The target is a DUF3775 domain-containing protein, and the sequence here may be just one domain of it. The site spans several helices and the loops between them, including a long stretch rich in prolines, small hydrophobic residues and acidic side chains.

Target sequence: MLEINSETVCRLIALAHEFHGQEAVVIPEVPDSPSGDWAVQMLADHTGDTTFQEFKSIIDDLDPDQQQQIVALLWLGRGDYSLEEWDDALQEAADAWNEATAEYLIAHPLLADFLDEGLHIHDLECD

The starting design is an 87-residue minibinder: MKFVEKYLEYLSRLNFKKVQEQIYYFLEYLGRNYSEDEIIDIIKILFEKYKENYFQIILISMLMYLERTEFKDNPKFKELSKKYFYR

Co-folded model of the target and the binder:
Amino acid sequence: MLEINSETVCRLIALAHEFHGQEAVVIPEVPDSPSGDWAVQMLADHTGDTTFQEFKSIIDDLDPDQQQQIVALLWLGRGDYSLEEWDDALQEAADAWNEATAEYLIAHPLLADFLDEGLHIHDLECD
Amino acid sequence: MKFVEKYLEYLSRLNFKKVQEQIYYFLEYLGRNYSEDEIIDIIKILFEKYKENYFQIILISMLMYLERTEFKDNPKFKELSKKYFYR
């Protein structure tokens, strides 16, 4: 059974969409050697600066077992585990738990899609 | 090491979608210039030096990429990964 408030997961999904939905920035050609001269586009676009701060605040305020529910939900949506294997996913998340959970989650470009799919597998949805 | 840091700082000025596209080239540069164990040591040093959230997210993304390579079987990589990465 999913033992985290689905409304909390839905808020995380919205924040992940915002963080990963940033407009693409035109970048210069990246050099492949130290001697290369490259133009660095000086854009102060630290994508999702306040968005990630809110995301991290929500995650860090959860107890570790709640954080593990979210990670297992990601893995379910990612296809690593089936619903029948839910307890196995939770055990693995507990065994692997660390203090960088928010960062690990957001580093997945498709986090929002994976969490949404995980909810659907549990017969839940945000809208 | 100065170029490696300059490269990471360059990545930090891109939005995350572009960062995801560019991580391959960064790791390819590292692979041409350093051994597997040296790359792991470099990444450890970067984690320790670049504490701001966005740098940490970029570095964890590099671990995610390396997990899908022969690095996943390196004991030194496994030790580093336990601090920042699930699977």
């Amino acid at each position: 059974m999913l033992e985290i408030n689905s409304e909390t997961v839905c808020r995380l999904i919205a924040l992940a969409h915002e963080f990963h939905g940033q407009e693409a920035v035109v970048i210069p050609e990246v050099p492949d050697s130290p001697s290369g001269d490259w133009a660095v586009q000086m854009l102060a676009d630290h994508t999702g600066d306040t968005t990630f701060q809110e995301f991290k605040s929500i995650i860090d305020d959860l107890d570790p077992d709640q954080q593990q529910q979210i990670v297992a939900l990601l893995w379910l949506g990612r296809g690593d585990y089936s619903l029948e294997e839910w307890d196995d996913a939770l055990q693995e998340a507990a065994d692997a738990w660390n203090e960088a959970t928010a960062e690990y989650l957001i580093a997945h470009p498709l986090l929002a899609d994976f969490l949404d799919e995980g909810l659907h597998i549990h017969d839940l949805e945000c809208d | 090491m100065k170029f490696v840091e300059k490269y990471l700082e360059y990545l930090s000025r891109l939005n995350f979608k572009k960062v995801q596209e560019q991580i391959y080239y960064f790791l390819e540069y590292l692979g041409r210039n350093y051994s597997e164990d040296e790359i792991i040591d470099i990444i450890k040093i970067l984690f320790e030096k670049y504490k701001e959230n966005y740098f940490q997210i970029i570095l964890i993304s590099m671990l995610m990429y390396l997990e899908r390579t022969e690095f996943k079987d390196n004991p030194k990589f496994k030790e580093l990964s336990k601090k920042y990465f699930y699977r």

Every structure here, and the effect of every sequence change, comes from computational prediction rather than measurement.

In the starting model, the binder's first helix lays F3, K6 and Y10 against the target between P28 and V40. Binder helix 2 sets F16 against target F19, H20 and A107, while helix 4 covers target F52 and the region from E103 to H108. The binder's tail inserts Y86 among target residues that include W75, W97 and Y104. Each candidate is made from the best design so far, which I'll call the reference, and is compared with it.

According to the prediction, the M64I variant binds the target worse than the reference. Binder M64 sits on helix 4 and rests against target A107 and H108. Isoleucine is also hydrophobic, but it branches close to the backbone and may fit less easily than flexible methionine. The model can't place this candidate reliably, so there are no new contacts to check that idea against.

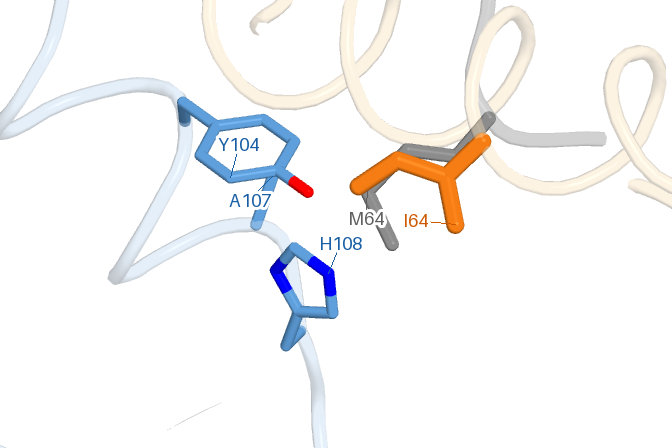
M64I near target Y104, A107 and H108, with the old side chain in gray, the new one in orange and target residues in blue. Throughout, dashed lines are the polar contacts of just the one model drawn; the text goes by what most predictions agree on, which may be fewer bonds.

The sequence containing K18E is predicted to bind the target more tightly. On binder helix 2, the lysine lies against target A24, whereas the glutamate meets I27 in the same loop. The target is acidic overall, so simple charge complementarity doesn't explain the gain, and a better local fit along the loop is my guess. K18E is carried forward into the reference.

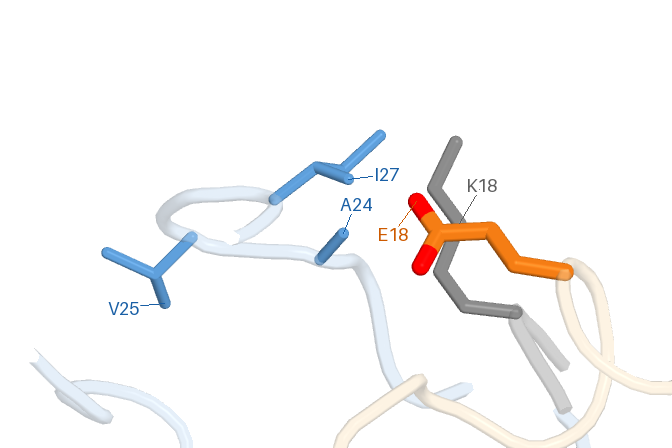
K18E beside target A24, V25 and I27.

The binder is next altered by R87T, and its modelled grip loosens a great deal. R87 is the binder's C-terminal residue. It leans on target W75, hydrogen bonds to Y81 and makes backbone hydrogen bonds with R78 and Y104, despite the nearby positive charge of R78. Threonine keeps none of this and only grazes target E92 and A96. The end of the tail seems to slip from its seat with nothing to compensate, and the reference keeps its arginine.

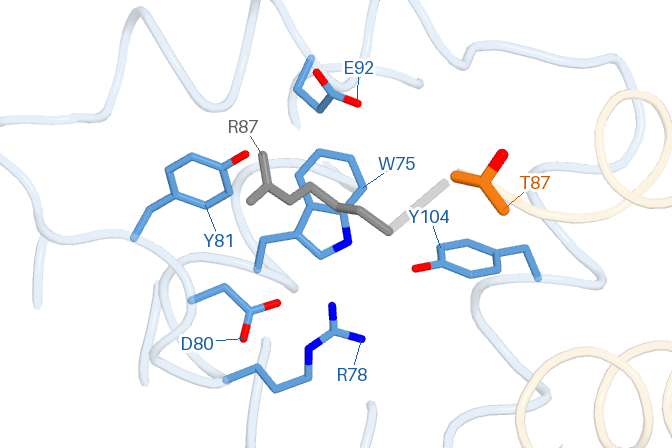
R87T with target W75, R78, D80, Y81, E92 and Y104.

As for Y65E together with E67R, the binder ends up with far worse predicted binding. Neither helix 4 position is in steady contact with the target, before or after, yet binder R87 loses its backbone hydrogen bond to target R78. Replacing an aromatic residue and reversing a charge could alter how the helix supports the tail, but this candidate can't tell us which mutation is responsible. Both are dropped.

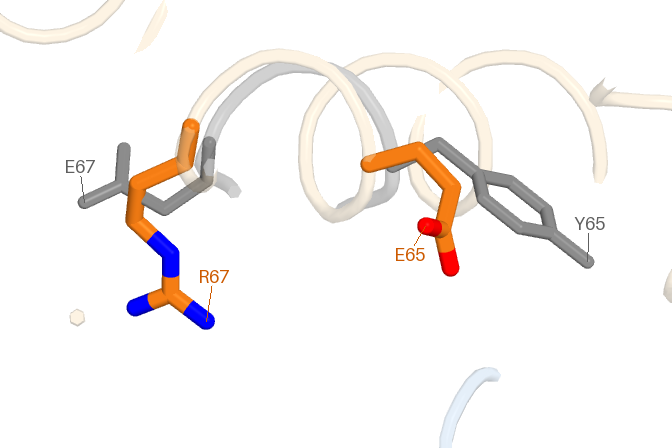
Y65E and E67R on the binder, with no target residue close enough to be drawn.

Introduced together, K2E and N53D give an improved computed affinity. Binder position 2, on helix 1, has no lasting target contact as either residue. On helix 4, D53 rests on target F52 just as the asparagine does, and it brings a negative charge close to target E103, which would normally be a cost. The contacts don't explain the gain, and neither mutation can be credited alone. Both join K18E in the reference.

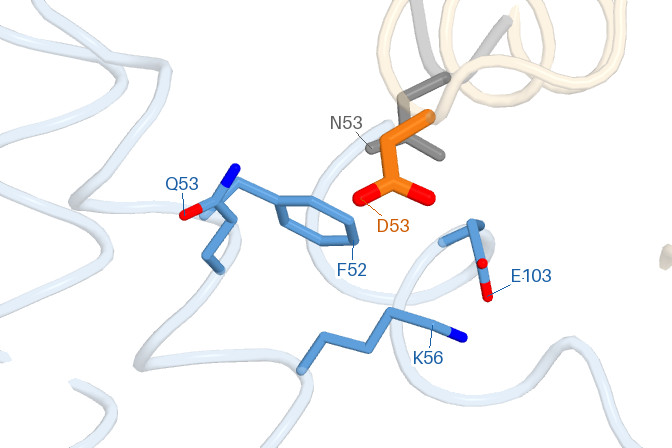
N53D with target F52, Q53, K56 and E103.

I'd call I60N a loser for predicted binding, by a wide margin. Binder I60, on helix 4, lies against target E103, whose side chain offers a short hydrocarbon stretch as well as a charge. Asparagine touches both E103 and Y104 of the target, but binder I57 loses target A107, and binder R87 loses its contact with W75 and its backbone hydrogen bond to R78. A polar amide probably suits this face of the helix poorly, even though it reaches another neighbor. I60 stays.

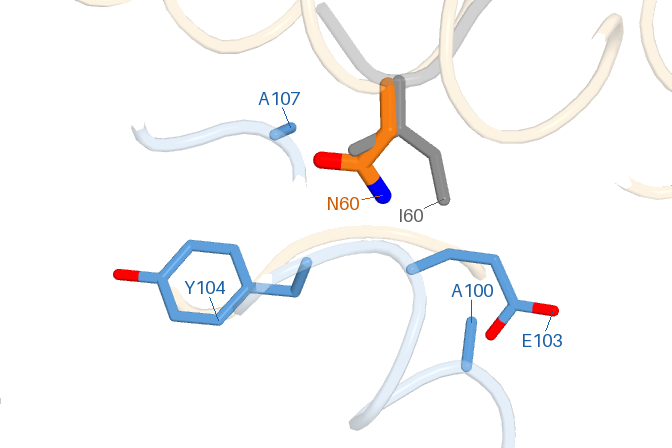
I60N alongside target A100, E103, Y104 and A107.

According to the prediction, the candidate with S12L and R87I binds far worse than the reference. Binder S12, on helix 1, makes a backbone hydrogen bond with target H46, which the leucine merely brushes. At the tail, isoleucine gives up the arginine's contacts with target W75, R78 and Y104, plus a salt bridge to D80 seen in this reference, for a faint touch on A96. Both sites lose interactions, so either could contribute, and neither mutation is kept.

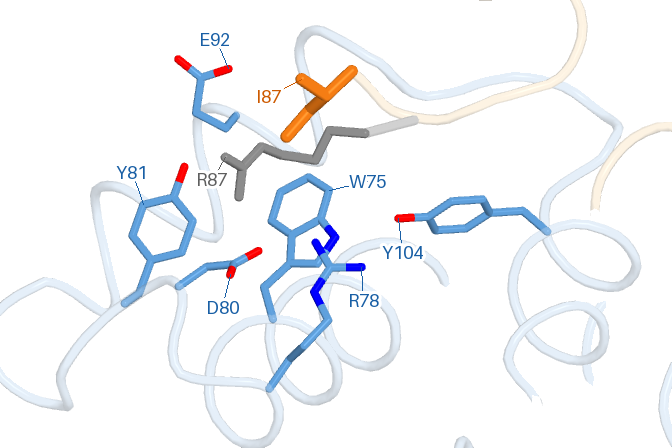
R87I with target W75, R78, D80, Y81, E92 and Y104.

The sequence containing S61M is expected to bind about as tightly as the reference. The serine on binder helix 4 hardly reaches target A107, while methionine settles against it. Binder Y10, F16 and I60 also pick up target V30, P109 and Y104 respectively, though binder Y54 loses H46. There appears to be room for a larger side chain here, but filling it brings no net benefit, so the reference is unchanged.

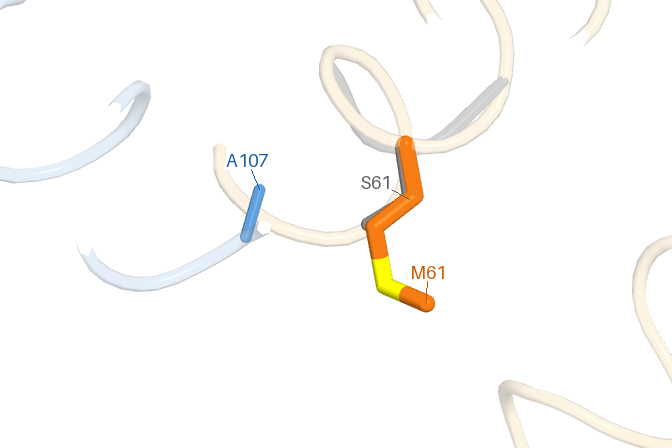
S61M next to target A107.

The binder is now altered by E67R alone, and its predicted grip is much looser. Position 67 again makes no steady target contact, and binder R87 again loses its backbone hydrogen bond to target R78. This charge reversal is therefore harmful without Y65E, whose own effect remains unknown. I suspect an indirect electrostatic effect on how the tail sits. E67 is retained.

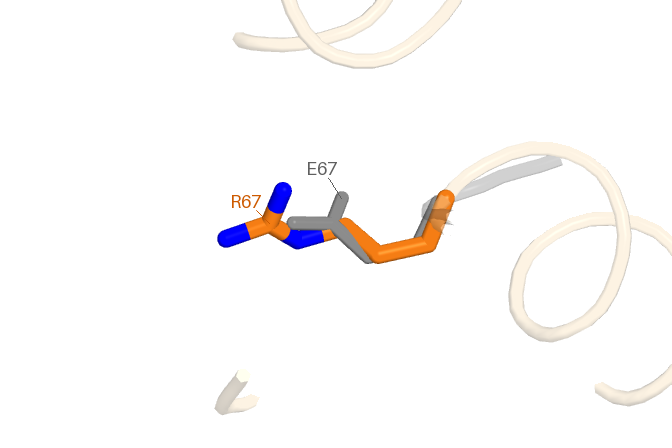
E67R on the binder, with no target residue near enough to show.

As for M64I, tried on the current reference, the binder ends up binding far worse in the model. This time there is a pose to inspect. Isoleucine still touches target A107 and H108, and helix 4 even gains contacts: binder D53 hydrogen bonds to target Q53, binder S61 does so to the backbone of A107, and binder I60 meets Y104. However, binder R87 loses its backbone hydrogen bonds to target R78 and Y104. The branched side chain may reseat the helix at the tail's expense, and it is set aside again.

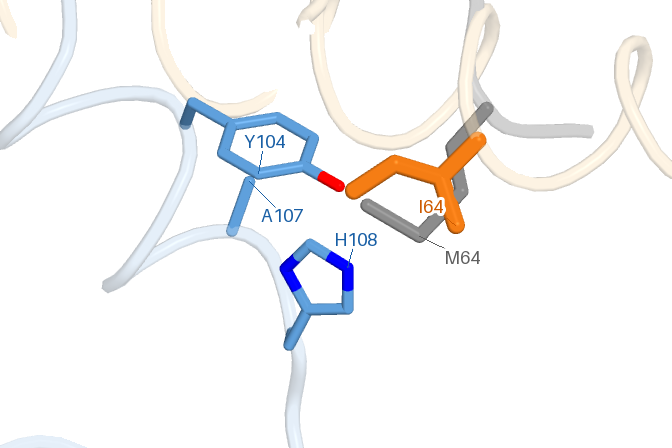
M64I with target Y104, A107 and H108.

Introduced at the same position, M64Y gives a severely compromised predicted affinity. Methionine's contact with target A107 and H108 gives way to a complex too uncertain to interpret. A rigid ring might simply be too bulky. Taken with the isoleucine results, this suggests that the spot needs methionine's slim, flexible shape as well as its hydrophobicity, and M64 remains.

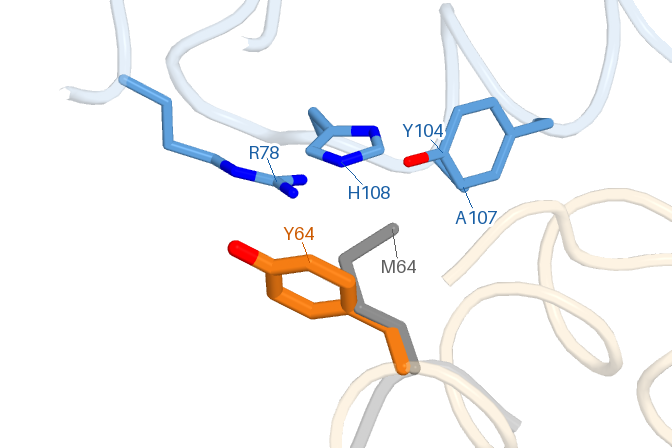
M64Y near target R78, Y104, A107 and H108.

I'd call Y84R a heavy loss for modelled binding. Y84, on binder helix 5, only skims target N98, A100 and Y104, and arginine keeps the light contact with N98 and A100. So small a difference hardly explains the result. The ring may help organize the binder just ahead of its tail, or the added charge may be unwelcome. The reference keeps the tyrosine.

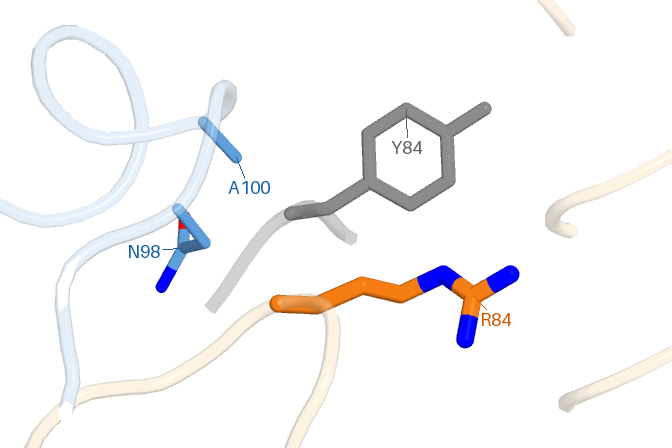
Y84R beside target N98 and A100.

According to the prediction, the I57V variant binds far worse than the reference. Binder I57 projects from helix 4 into a patch formed by target F52, E103, I106 and A107, and valine touches all the same residues. Since valine is one carbon smaller, the likeliest reading is that it fills the space less completely. Having the same neighbors doesn't guarantee equally snug packing, and I57 is kept.

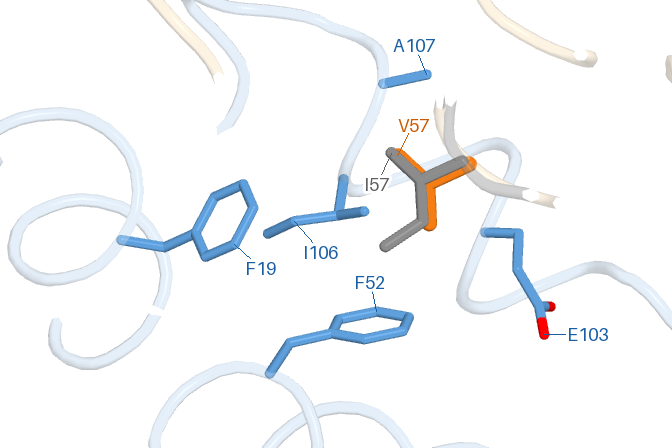
I57V among target F19, F52, E103, I106 and A107.

The sequence containing F3I and Y7L is predicted to bind much more loosely. On binder helix 1, F3 lies against target S33, P34 and W38, and Y7 against P31. Neither replacement holds a steady contact, and binder Y25 also loses target V30. Aromatic rings offer broad faces that stack well on proline and tryptophan, which the smaller aliphatic side chains probably can't reproduce. The two effects aren't separated, and both mutations are discarded.

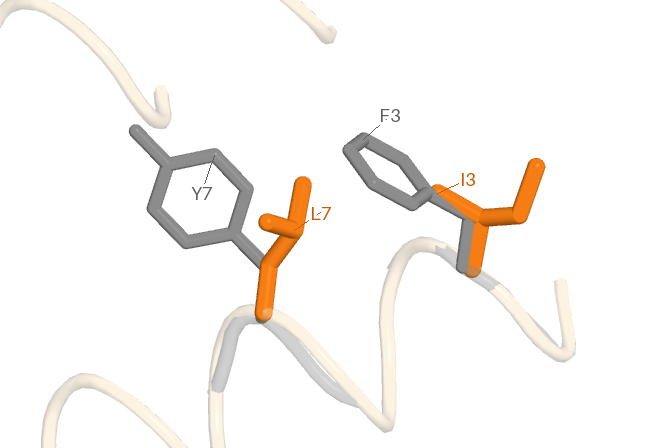
F3I and Y7L, with the old binder laid onto the new pose and no target residue close enough to be drawn.

The binder is altered by F3Y, and its computed grip on the target tightens. Tyrosine preserves the ring's contacts with target S33, P34 and W38, adds D32, and hydrogen bonds to the backbone of P31. Nearby, binder E2 gains target P34 and binder Y7 moves from P31 to V30 and W38, while binder Y10 and Y25 lose P31 and V30 respectively. Loops often leave backbone groups free, so the new hydroxyl plausibly secures this one while the ring goes on stacking. F3Y enters the reference.

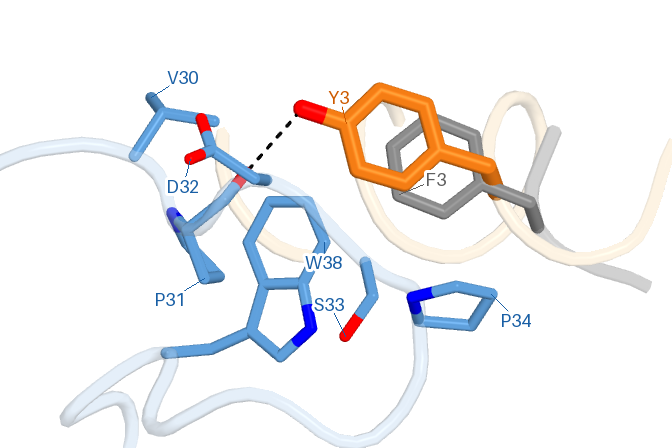
F3Y with target V30, P31, D32, S33, P34 and W38.

As for Y54N, the binder ends up with far weaker expected binding. Y54 extends from binder helix 4 to target F19 and H46, whereas asparagine has no stable target contact. Helix 1 is affected too: binder Y10 loses target L43, and binder R13 loses its hydrogen bonds to the backbone of V40 and L43. I infer that the large ring helps hold this part of the target where helix 1 can engage it. Y54 stays.

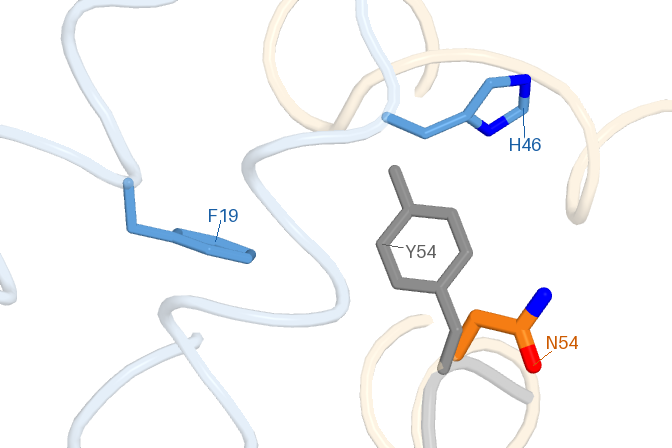
Y54N beside target F19 and H46.

Introduced together, L14M and R87M leave the predicted affinity about the same. L14, in the loop after binder helix 1, touches target I27 and L43 and makes a backbone hydrogen bond with H46, while methionine keeps only I27. At the tail, M87 trades target W75, R78 and Y104 for a glancing contact with A96. Binder Y10 shifts from target L43 to I27, binder E18 gains V25, and binder R13 loses its bonds to the V40 and L43 backbone.

The contacts don't explain this tie, since the tail loses much the same interactions as it does with threonine or isoleucine. Perhaps a long, unbranched side chain is tolerated at position 87, or perhaps L14M offsets a loss. Either way, the arginine's contacts aren't indispensable in every setting. The reference is unchanged.

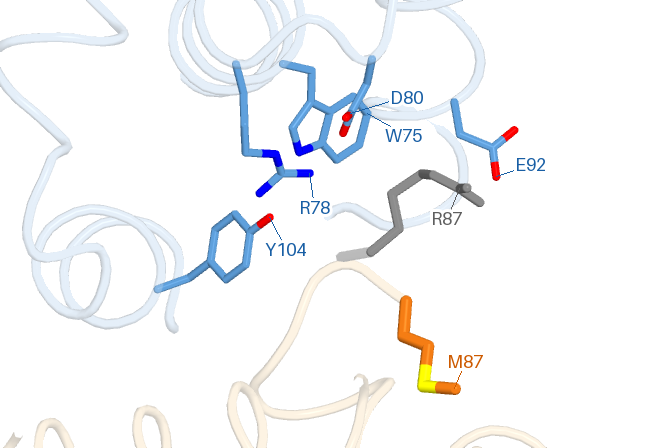
R87M with target W75, R78, D80, E92 and Y104.

The best design overall carries K2E, F3Y, K18E and N53D. It is predicted to bind far better than the starting design, and its interface is modelled with confidence.

Final sequence: MEYVEKYLEYLSRLNFKEVQEQIYYFLEYLGRNYSEDEIIDIIKILFEKYKEDYFQIILISMLMYLERTEFKDNPKFKELSKKYFYR

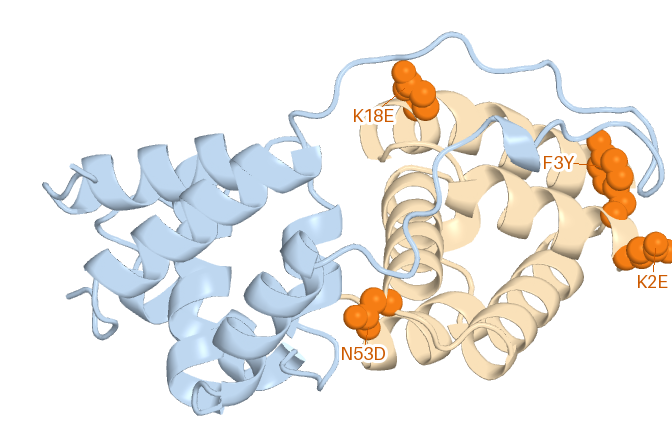
The whole final complex, with the target in pale blue, the binder in pale orange and the side chains that differ from the start as orange spheres.

For this target, the predictions favor aromatic side chains on binder helix 1, facing the target's proline-rich loop and W38. Tyrosine is the best residue tried at position 3, where it combines ring packing with a hydrogen bond to the target backbone. Glutamate is preferred to lysine at binder position 18, and E2 with D53 is favored as a pair. Helix 4 appears to need closely fitted, largely hydrophobic side chains: a large ring at 54, isoleucine at 57 and 60, and flexible methionine at 64. Binder Y10, R13, F16 and Y86 also carry much of the modelled interface, although no mutation tests them.

Toward the binder's C-terminus, the predictions favor keeping E67 and Y84, even though they touch the target little or not at all. Arginine is the best-supported choice at 87, with methionine tolerated at least alongside L14M. They argue against shrinking 54 or 57, putting a polar amide at 60, using a branched or aromatic residue at 64, placing a short, branched residue at 87, introducing arginine at 67 or 84, and removing the rings at 3 and 7 together.